Biochemist: The target is the E3 ubiquitin-protein ligase makorin (MKRN) from Arabidopsis thaliana.

Its sequence is: MSDRILCKFFVHGSCLKGENCEFSHDSKDPPNNVCTFYQKRICLYGSRCRYDHVRAASNLPLSSDSESLDRSISTTPSRHLQQQGDNNDGDKSSNVYCIHPREYPICSFAAAGDCPRGNQCPHMHGDLCNTCGKKCLHPFRPEEREEHTKECEKKQKHIEALKQSQDIECSVCLDRILSKATPGERKFGLLTECDHPFCIQCIRNWRSSAPVSGMDVNSTLRACPICRKLSYFVVPSVVWYSSPEEKKEIIDIYKAKLRSIDCKHFNFGNGNCPFGASCFYKHAYSDGHLEEVVLRHLGSQEGETVITDSIRLSEFLGGLQIF

The starting minibinder, 95 residues long, is: SKVTIVVTVEGDPEELKRIAMSLRSLARWLGLKVEVRIETDGKTITVRVEGSPLEVDWFLMLLEILAKMYGAKVTVEIDGEKISLDELIKRYEEG

Predicted complex (target, then binder):
Amino acid sequence: MSDRILCKFFVHGSCLKGENCEFSHDSKDPPNNVCTFYQKRICLYGSRCRYDHVRAASNLPLSSDSESLDRSISTTPSRHLQQQGDNNDGDKSSNVYCIHPREYPICSFAAAGDCPRGNQCPHMHGDLCNTCGKKCLHPFRPEEREEHTKECEKKQKHIEALKQSQDIECSVCLDRILSKATPGERKFGLLTECDHPFCIQCIRNWRSSAPVSGMDVNSTLRACPICRKLSYFVVPSVVWYSSPEEKKEIIDIYKAKLRSIDCKHFNFGNGNCPFGASCFYKHAYSDGHLEEVVLRHLGSQEGETVITDSIRLSEFLGGLQIF
Amino acid sequence: SKVTIVVTVEGDPEELKRIAMSLRSLARWLGLKVEVRIETDGKTITVRVEGSPLEVDWFLMLLEILAKMYGAKVTVEIDGEKISLDELIKRYEEG
Repeated sequence: MSDRILCKFFVHGSCLKGENCEFSHDSKDPPNNVCTFYQKRICLYGSRCRYDHVRAASNLPLSSDSESLDRSISTTPSRHLQQQGDNNDGDKSSNVYCIHPREYPICSFAAAGDCPRGNQCPHMHGDLCNTCGKKCLHPFRPEEREEHTKECEKKQKHIEALKQSQDIECSVCLDRILSKATPGERKFGLLTECDHPFCIQCIRNWRSSAPVSGMDVNSTLRACPICRKLSYFVVPSVVWYSSPEEKKEIIDIYKAKLRSIDCKHFNFGNGNCPFGASCFYKHAYSDGHLEEVVLRHLGSQEGETVITDSIRLSEFLGGLQIF
Repeated sequence: SKVTIVVTVEGDPEELKRIAMSLRSLARWLGLKVEVRIETDGKTITVRVEGSPLEVDWFLMLLEILAKMYGAKVTVEIDGEKISLDELIKRYEEG
């Protein structure tokens, strides 16, 4: 194969395998490099290792004798015939070969939280994740470490958000929202323009109400019952937020879900969406291109709500019935 | 242009306590003048609400939500006439 590596024992006249050697006895082939497993004290091959065992650079000043051998190659995977996996005591490593650090697996039991073999485990244990407490971080795969860390922190953040949300009461009914009887009732209804908490049922019922005396339907349907600020959508969530950044994350996740669904009112350009630029649904024409947003700037607020039809009081009051 | 309505809410005493607390909180935020009286039977509260027609309408919409949620019966008094909230809705539907 084009990836043959010069046998260091052949170069020094001490290779006992002769023609059966897995390494090259052609002096034109590239020489072997420093064993990174030895640098980390986890090389299982000892004196039989085909890579050079050089002490870590922190133990020596840089010298001319070791500079040509101190090149790190840990980022380039190299496949060797691997591992006698036979871990006999004493001389049990007599035919063990180094493999590239990234290819060395970690113990799956340790990664799941508990290795029954403890310190006597023949497999490499991963580094400890401080968030979940498991030895699941591969020392030589930084992309896997980063992926786990991000996912693990996300799970912990969600658990903490649930704990912080337990005591929050609806501004209308004053009940603790997460203490309601069913999972469908245990949801907040977020308003984008204010921070008043509502259970999803109270805020949806408010939005389906009708004024008795001919109030402007737009200002009633979209106003917060408490502060009267207009919010275009109600965003359902199983957690409440403790910061503006967390609120934005909840809203953005919900928008992303709705953006994958074609808006029935826009109807691929053949209809009029009453929510316009404030609509969370996808406004795409039949050829797939998206509607260009034109903002109104004279005499109105950005994202102004458009009333499509007058609604009779009886329709609103009938909508307060529980179904 | 202020109107005054009297609302009678009948229901379970525990649910009435929740309704009364919600109504006082909502009236304060809406800027309404509200007087709440607990009747001697403990199963009825009387609420006197004064405000602009729009504010009173807003209050009635919230009251209906609470009444349906807690299974309470609501009677509204307009100009001395007592009418159930359901019958008031029927009158608006008929015109």

Structural biologist: All the structures and binding effects we discuss are computed predictions, not laboratory measurements.

Biochemist: The first round changes M to R at position 69, in the binder's second helix. What happens?

Structural biologist: The mutation is predicted to be neutral, so the starting design remains the parent, the one we build on. Methionine rests against the target's C173 and C202. The arginine variant can't be placed reliably, so its contacts are unknown.

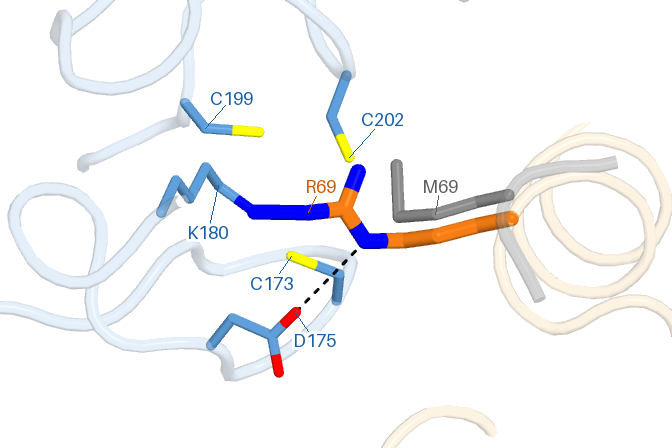
M to R at position 69 near target C173, D175 and C202, with the old side chain gray, the new one orange and target residues blue. Throughout, dashed lines are the polar contacts of just the one model drawn; the description keeps to bonds found in a majority of the models.

Biochemist: What about M to Q at position 69?

Structural biologist: Predicted binding is about the same, and the parent stays. Glutamine is close to methionine in size but polar. Its fit against target C173 and C202 is unclear, because the modelled complex is uncertain.

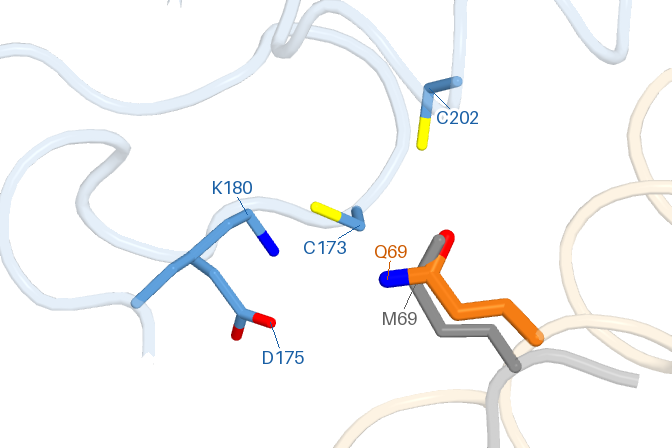
M to Q at position 69, with target C173, D175, K180 and C202.

Biochemist: And M to K at position 69?

Structural biologist: That is expected to help, and it gives us a new parent. Lysine gives up target C202 but still lies against C173, and it forms a salt bridge with target D175. That pairing plausibly outweighs repulsion from the target's nearby K180. Since arginine brings no gain, side-chain shape probably matters as well as charge.

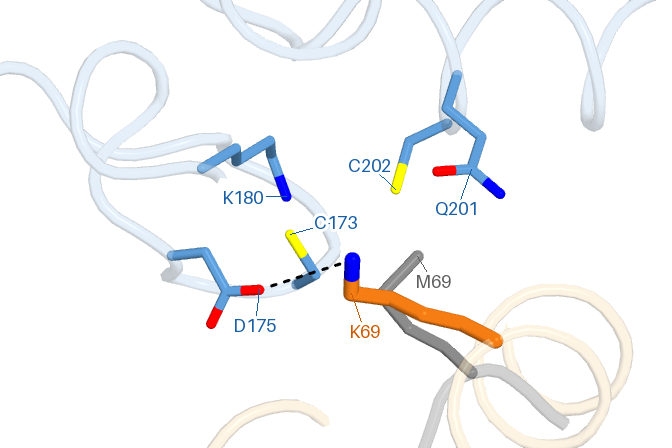
M to K at position 69, with target C173, D175, K180 and C202.

Biochemist: In the binder's first helix, what does R to W at position 18 do?

Structural biologist: It is predicted to diminish binding sharply, so R18 stays. The arginine makes its own salt bridge with target D175, whereas the tryptophan variant has no dependable placement. A bulky, uncharged ring can't replace that ion pair, which may explain the loss.

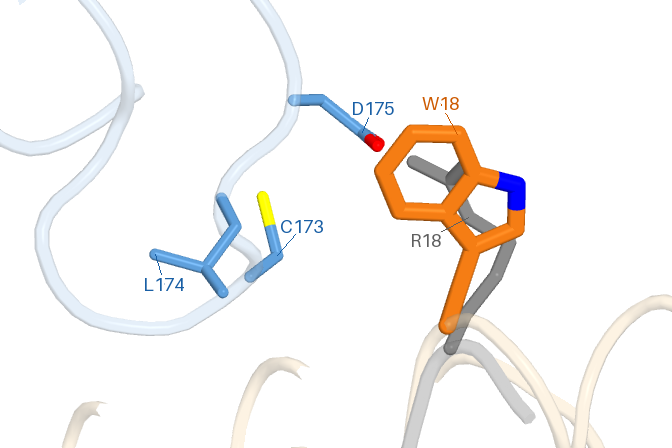
R to W at position 18, with target C173, L174 and D175.

Biochemist: Back in the second helix, how does E to R at position 55 fare?

Structural biologist: Predicted binding is much weaker, and the mutation is dropped. The glutamate only grazes target R228, and the variant's binding geometry is unresolved. Reversing the charge may remove an attraction that matters more than such light contact suggests.

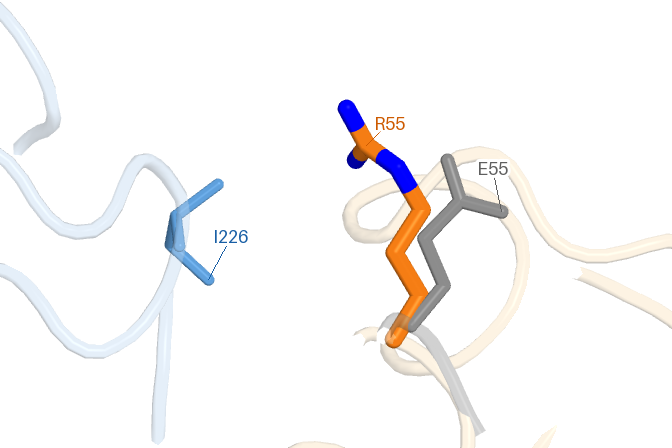
E to R at position 55, with target I226 and the old binder overlaid on the new pose.

Biochemist: And E to Q at position 55?

Structural biologist: This too is expected to hurt badly, so the parent keeps E55. Again there is no trustworthy complex to inspect. But glutamine has nearly glutamate's shape without its charge, so both results point to a need for negative charge near target R228.

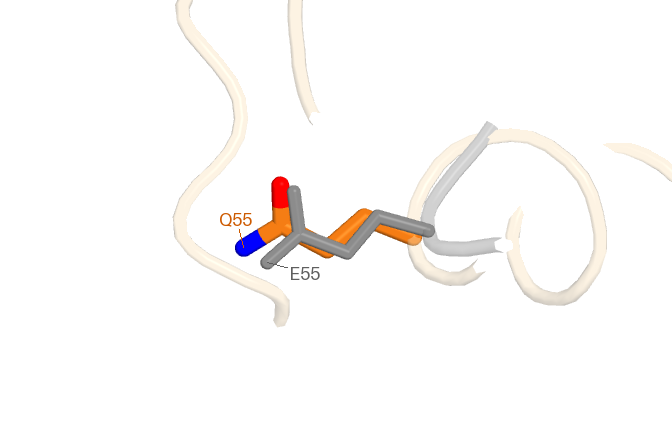
E to Q at position 55, with the old binder overlaid on the new pose and no target residue close enough to show.

Biochemist: Next is V to L at position 3, in the binder's first strand.

Structural biologist: It is predicted to be beneficial and is carried forward. Neither side chain touches the target consistently. Elsewhere, binder M61 loses contact with target T220, and binder E93 with target A210. The contacts don't explain this gain.

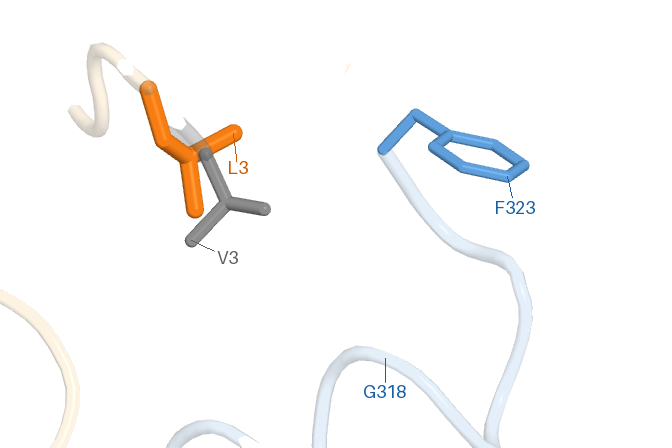
V to L at position 3, with target G318 and F323.

Biochemist: This round combines S to V at position 22 and L to M at position 26, in the first helix, with L to E at position 54, in the second.

Structural biologist: Together they are predicted to be strongly deleterious, and the parent is unchanged. Its S22 hydrogen-bonds to the backbone of target V172 and C173. Its L26 just brushes target S171, V172 and I226, and its L54 has no lasting contact. Valine lacks serine's hydroxyl, a possible cause, but with three mutations and no reliable structure I can't assign blame.

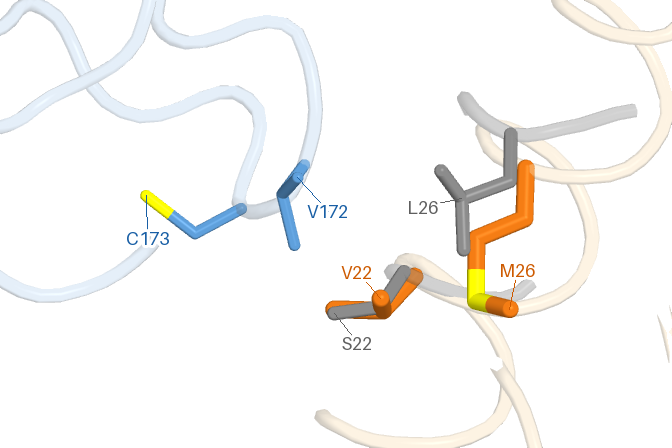
S to V at position 22 and L to M at position 26, with target V172 and C173 and the old binder overlaid on the new pose.

Biochemist: What about D to K at position 57 and L to I at position 66, in the second helix, plus E to L at position 93, in the third?

Structural biologist: Predicted binding is far weaker, so none is kept. In this parent, D57 and E93 have no consistent target partner, while L66 sits against target V172 and C173. The variant's placement is uncertain. Altered branching at 66 or the loss of two negative charges could contribute, but their effects can't be separated.

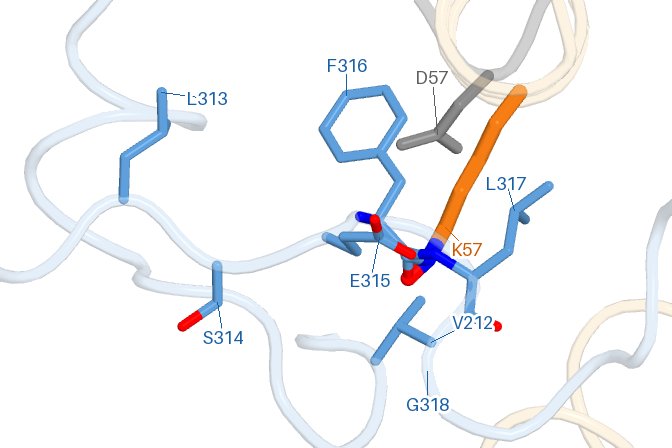
D to K at position 57, with target V212 and L313 through G318.

Biochemist: Then we have L to V at position 26, D to Y at position 57 and L to D at position 66.

Structural biologist: That set is expected to hurt severely and is discarded. No convincing arrangement emerges. Binder L26 and L66 both lie by target V172, and aspartate at 66 would press a charge against that nonpolar patch. That looks costly, though the other mutations may share responsibility.

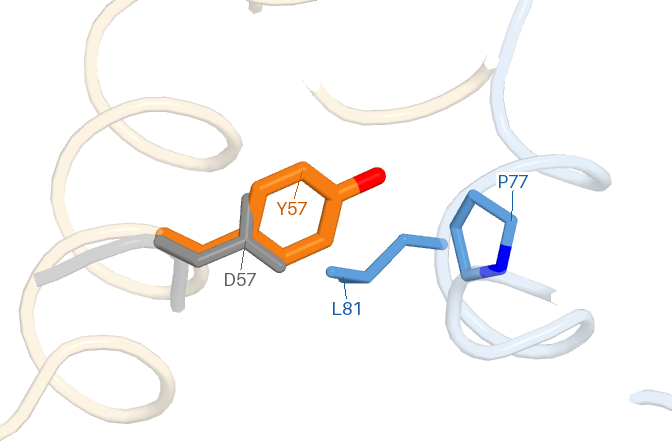
D to Y at position 57, with target P77 and L81 and the old binder overlaid on the new pose.

Biochemist: How about W to K at position 29, in the first helix, with L to E at position 54 and L to V at position 66?

Structural biologist: The combination is predicted to boost binding greatly, and it becomes the parent. Like tryptophan, lysine leans on target I226, but it adds a hydrogen bond to the backbone of target S171. Binder E54 now meets target M215, while the smaller V66 keeps target V172 and releases C173.

Elsewhere, binder L26 settles against target V172, and binder E55 forms a salt bridge with target R228, although binder K33 also brings a positive charge near that arginine. Binder S22 loses its hydrogen bond to target V172, and binder L30 its contact with target I226. The new polar pairings may drive the gain, but no single mutation can take the credit. E54 also appears in an earlier, rejected trio, so a poor combination needn't condemn every member.

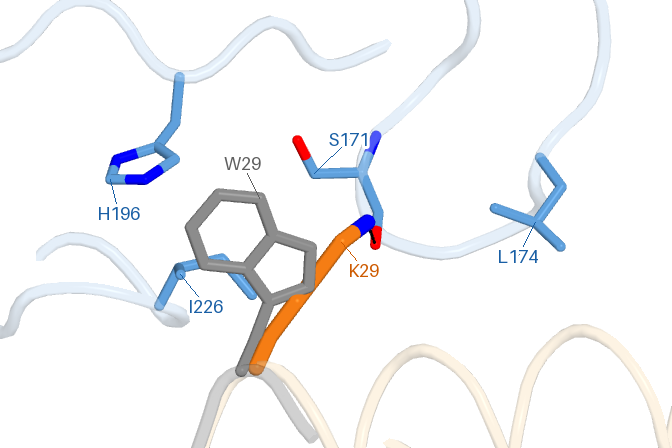
W to K at position 29, with target S171, L174, H196 and I226.

Biochemist: What follows from M to W at position 61, in the second helix, and Y to V at position 92, in the third?

Structural biologist: They are predicted to diminish binding substantially, so the parent stands. Its M61 nestles against target W206 and P211, and its Y92 covers the target loop from P211 to G214, hydrogen-bonding to the G214 backbone. In the variant the binder shifts. Tryptophan keeps methionine's partners and adds target S209, A210 and L313, while valine lies instead against target D309, I311, L313 and F316. Extra bulk at 61, a lost hold on the loop, or both could be responsible.

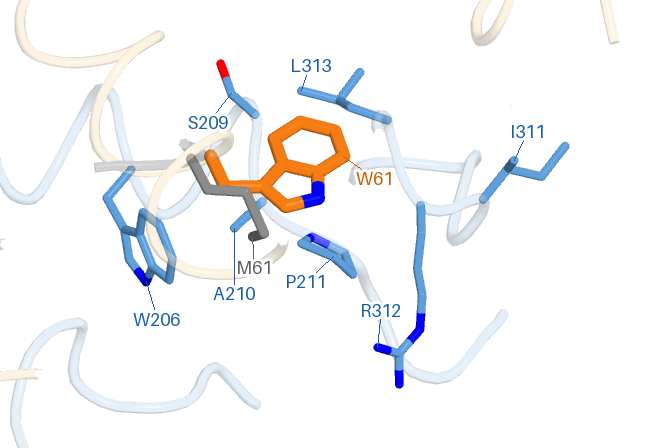
M to W at position 61, with target W206, S209, P211 and L313 and the old binder overlaid on the new pose.

Biochemist: And K to Y at position 33, in a binder loop, with M to H at position 61?

Structural biologist: Predicted binding is weaker, and neither is retained. Tyrosine removes the like charge beside target R228 but finds no stable partner. Histidine keeps target W206, loses P211, touches M215 and hydrogen-bonds to S209. The salt bridge to target R228 also passes from binder E55 to E54. Flexible, nonpolar methionine may suit this spot better, though the paired mutations leave that open.

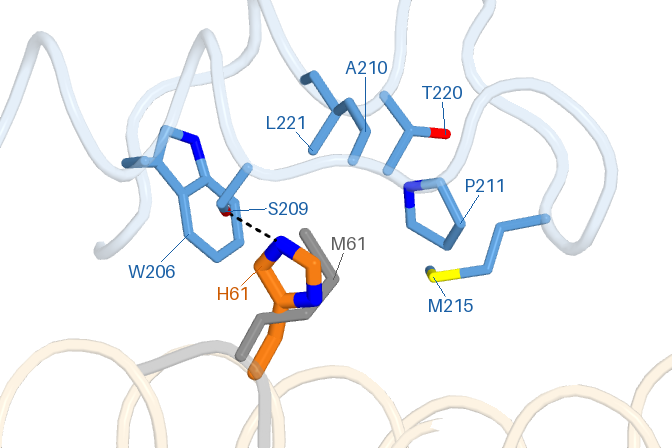
M to H at position 61, with target W206, S209, P211 and M215.

Biochemist: What about W to Q at position 58 and M to Y at position 61, with I to W at position 89, in the third helix?

Structural biologist: These are predicted to be highly deleterious and are left out. Binder W58 lies among target W206, M215, T220, A223, P225 and R228, and hydrogen-bonds to the P225 backbone. Glutamine could hardly fill that space. Larger rings at 61 and 89 might also crowd target W206 and P211, beside M61, and target V212, beside I89. The variant can't be positioned with confidence, so these remain inferences.

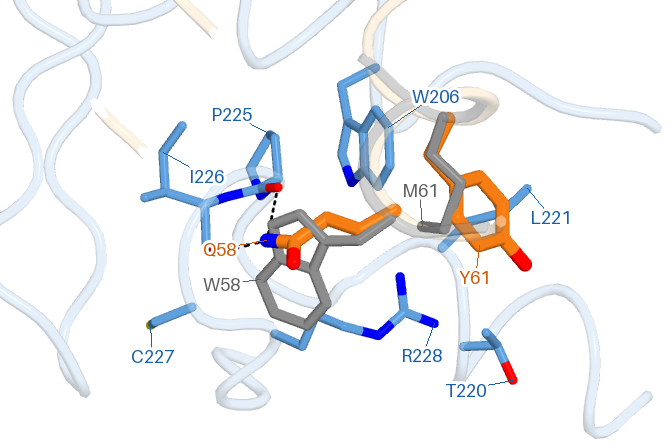
W to Q at position 58 and M to Y at position 61, with target W206, T220, P225 and R228 and the old binder overlaid on the new pose.

Biochemist: Which design comes out best overall?

Structural biologist: The parent from round eleven, whose predicted binding is far stronger than the starting design's and whose interface is modelled with confidence. It carries V to L at position 3, W to K at position 29, L to E at position 54, L to V at position 66 and M to K at position 69.

Its sequence is: SKLTIVVTVEGDPEELKRIAMSLRSLARKLGLKVEVRIETDGKTITVRVEGSPEEVDWFLMLLEIVAKKYGAKVTVEIDGEKISLDELIKRYEEG

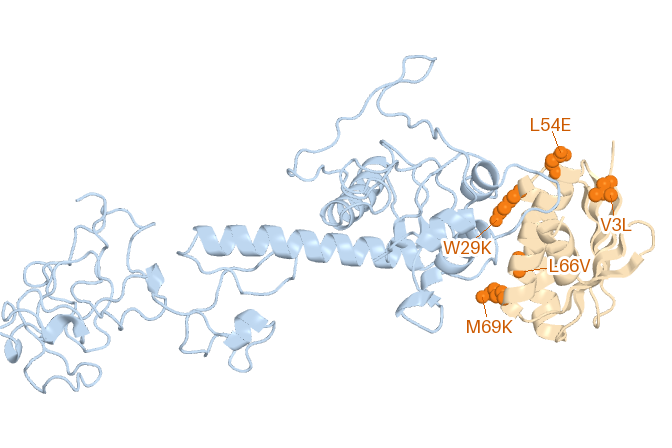
The whole final complex, with the target pale blue, the binder pale orange and side chains that differ from the start as orange spheres.

Biochemist: So what does this target want from a binder?

Structural biologist: The predictions favor a nonpolar face on the binder's second helix. A large aromatic, W58, is joined by M61, L62, I65 and V66 to cover the surface around target W206, P225 and V172. Binder D57, I89 and Y92 hold the target loop around V212, with the aspartate and tyrosine supplying hydrogen bonds.

Around that face, they favor complementary polar groups: binder R18 and K69 near target D175, an acid at binder position 55 near target R228, and hydrogen-bond donors at binder positions 22 and 29 for the target backbone at C173 and S171. Leucine is preferred at binder position 3, for no evident reason.

They argue most directly against tryptophan at 18 and against losing the acid at 55. More tentatively, since these mutations come in groups, they disfavor rings at 61, a negative charge at 66, losing the hydroxyl at 22, and giving up the aromatics at 58 and 92.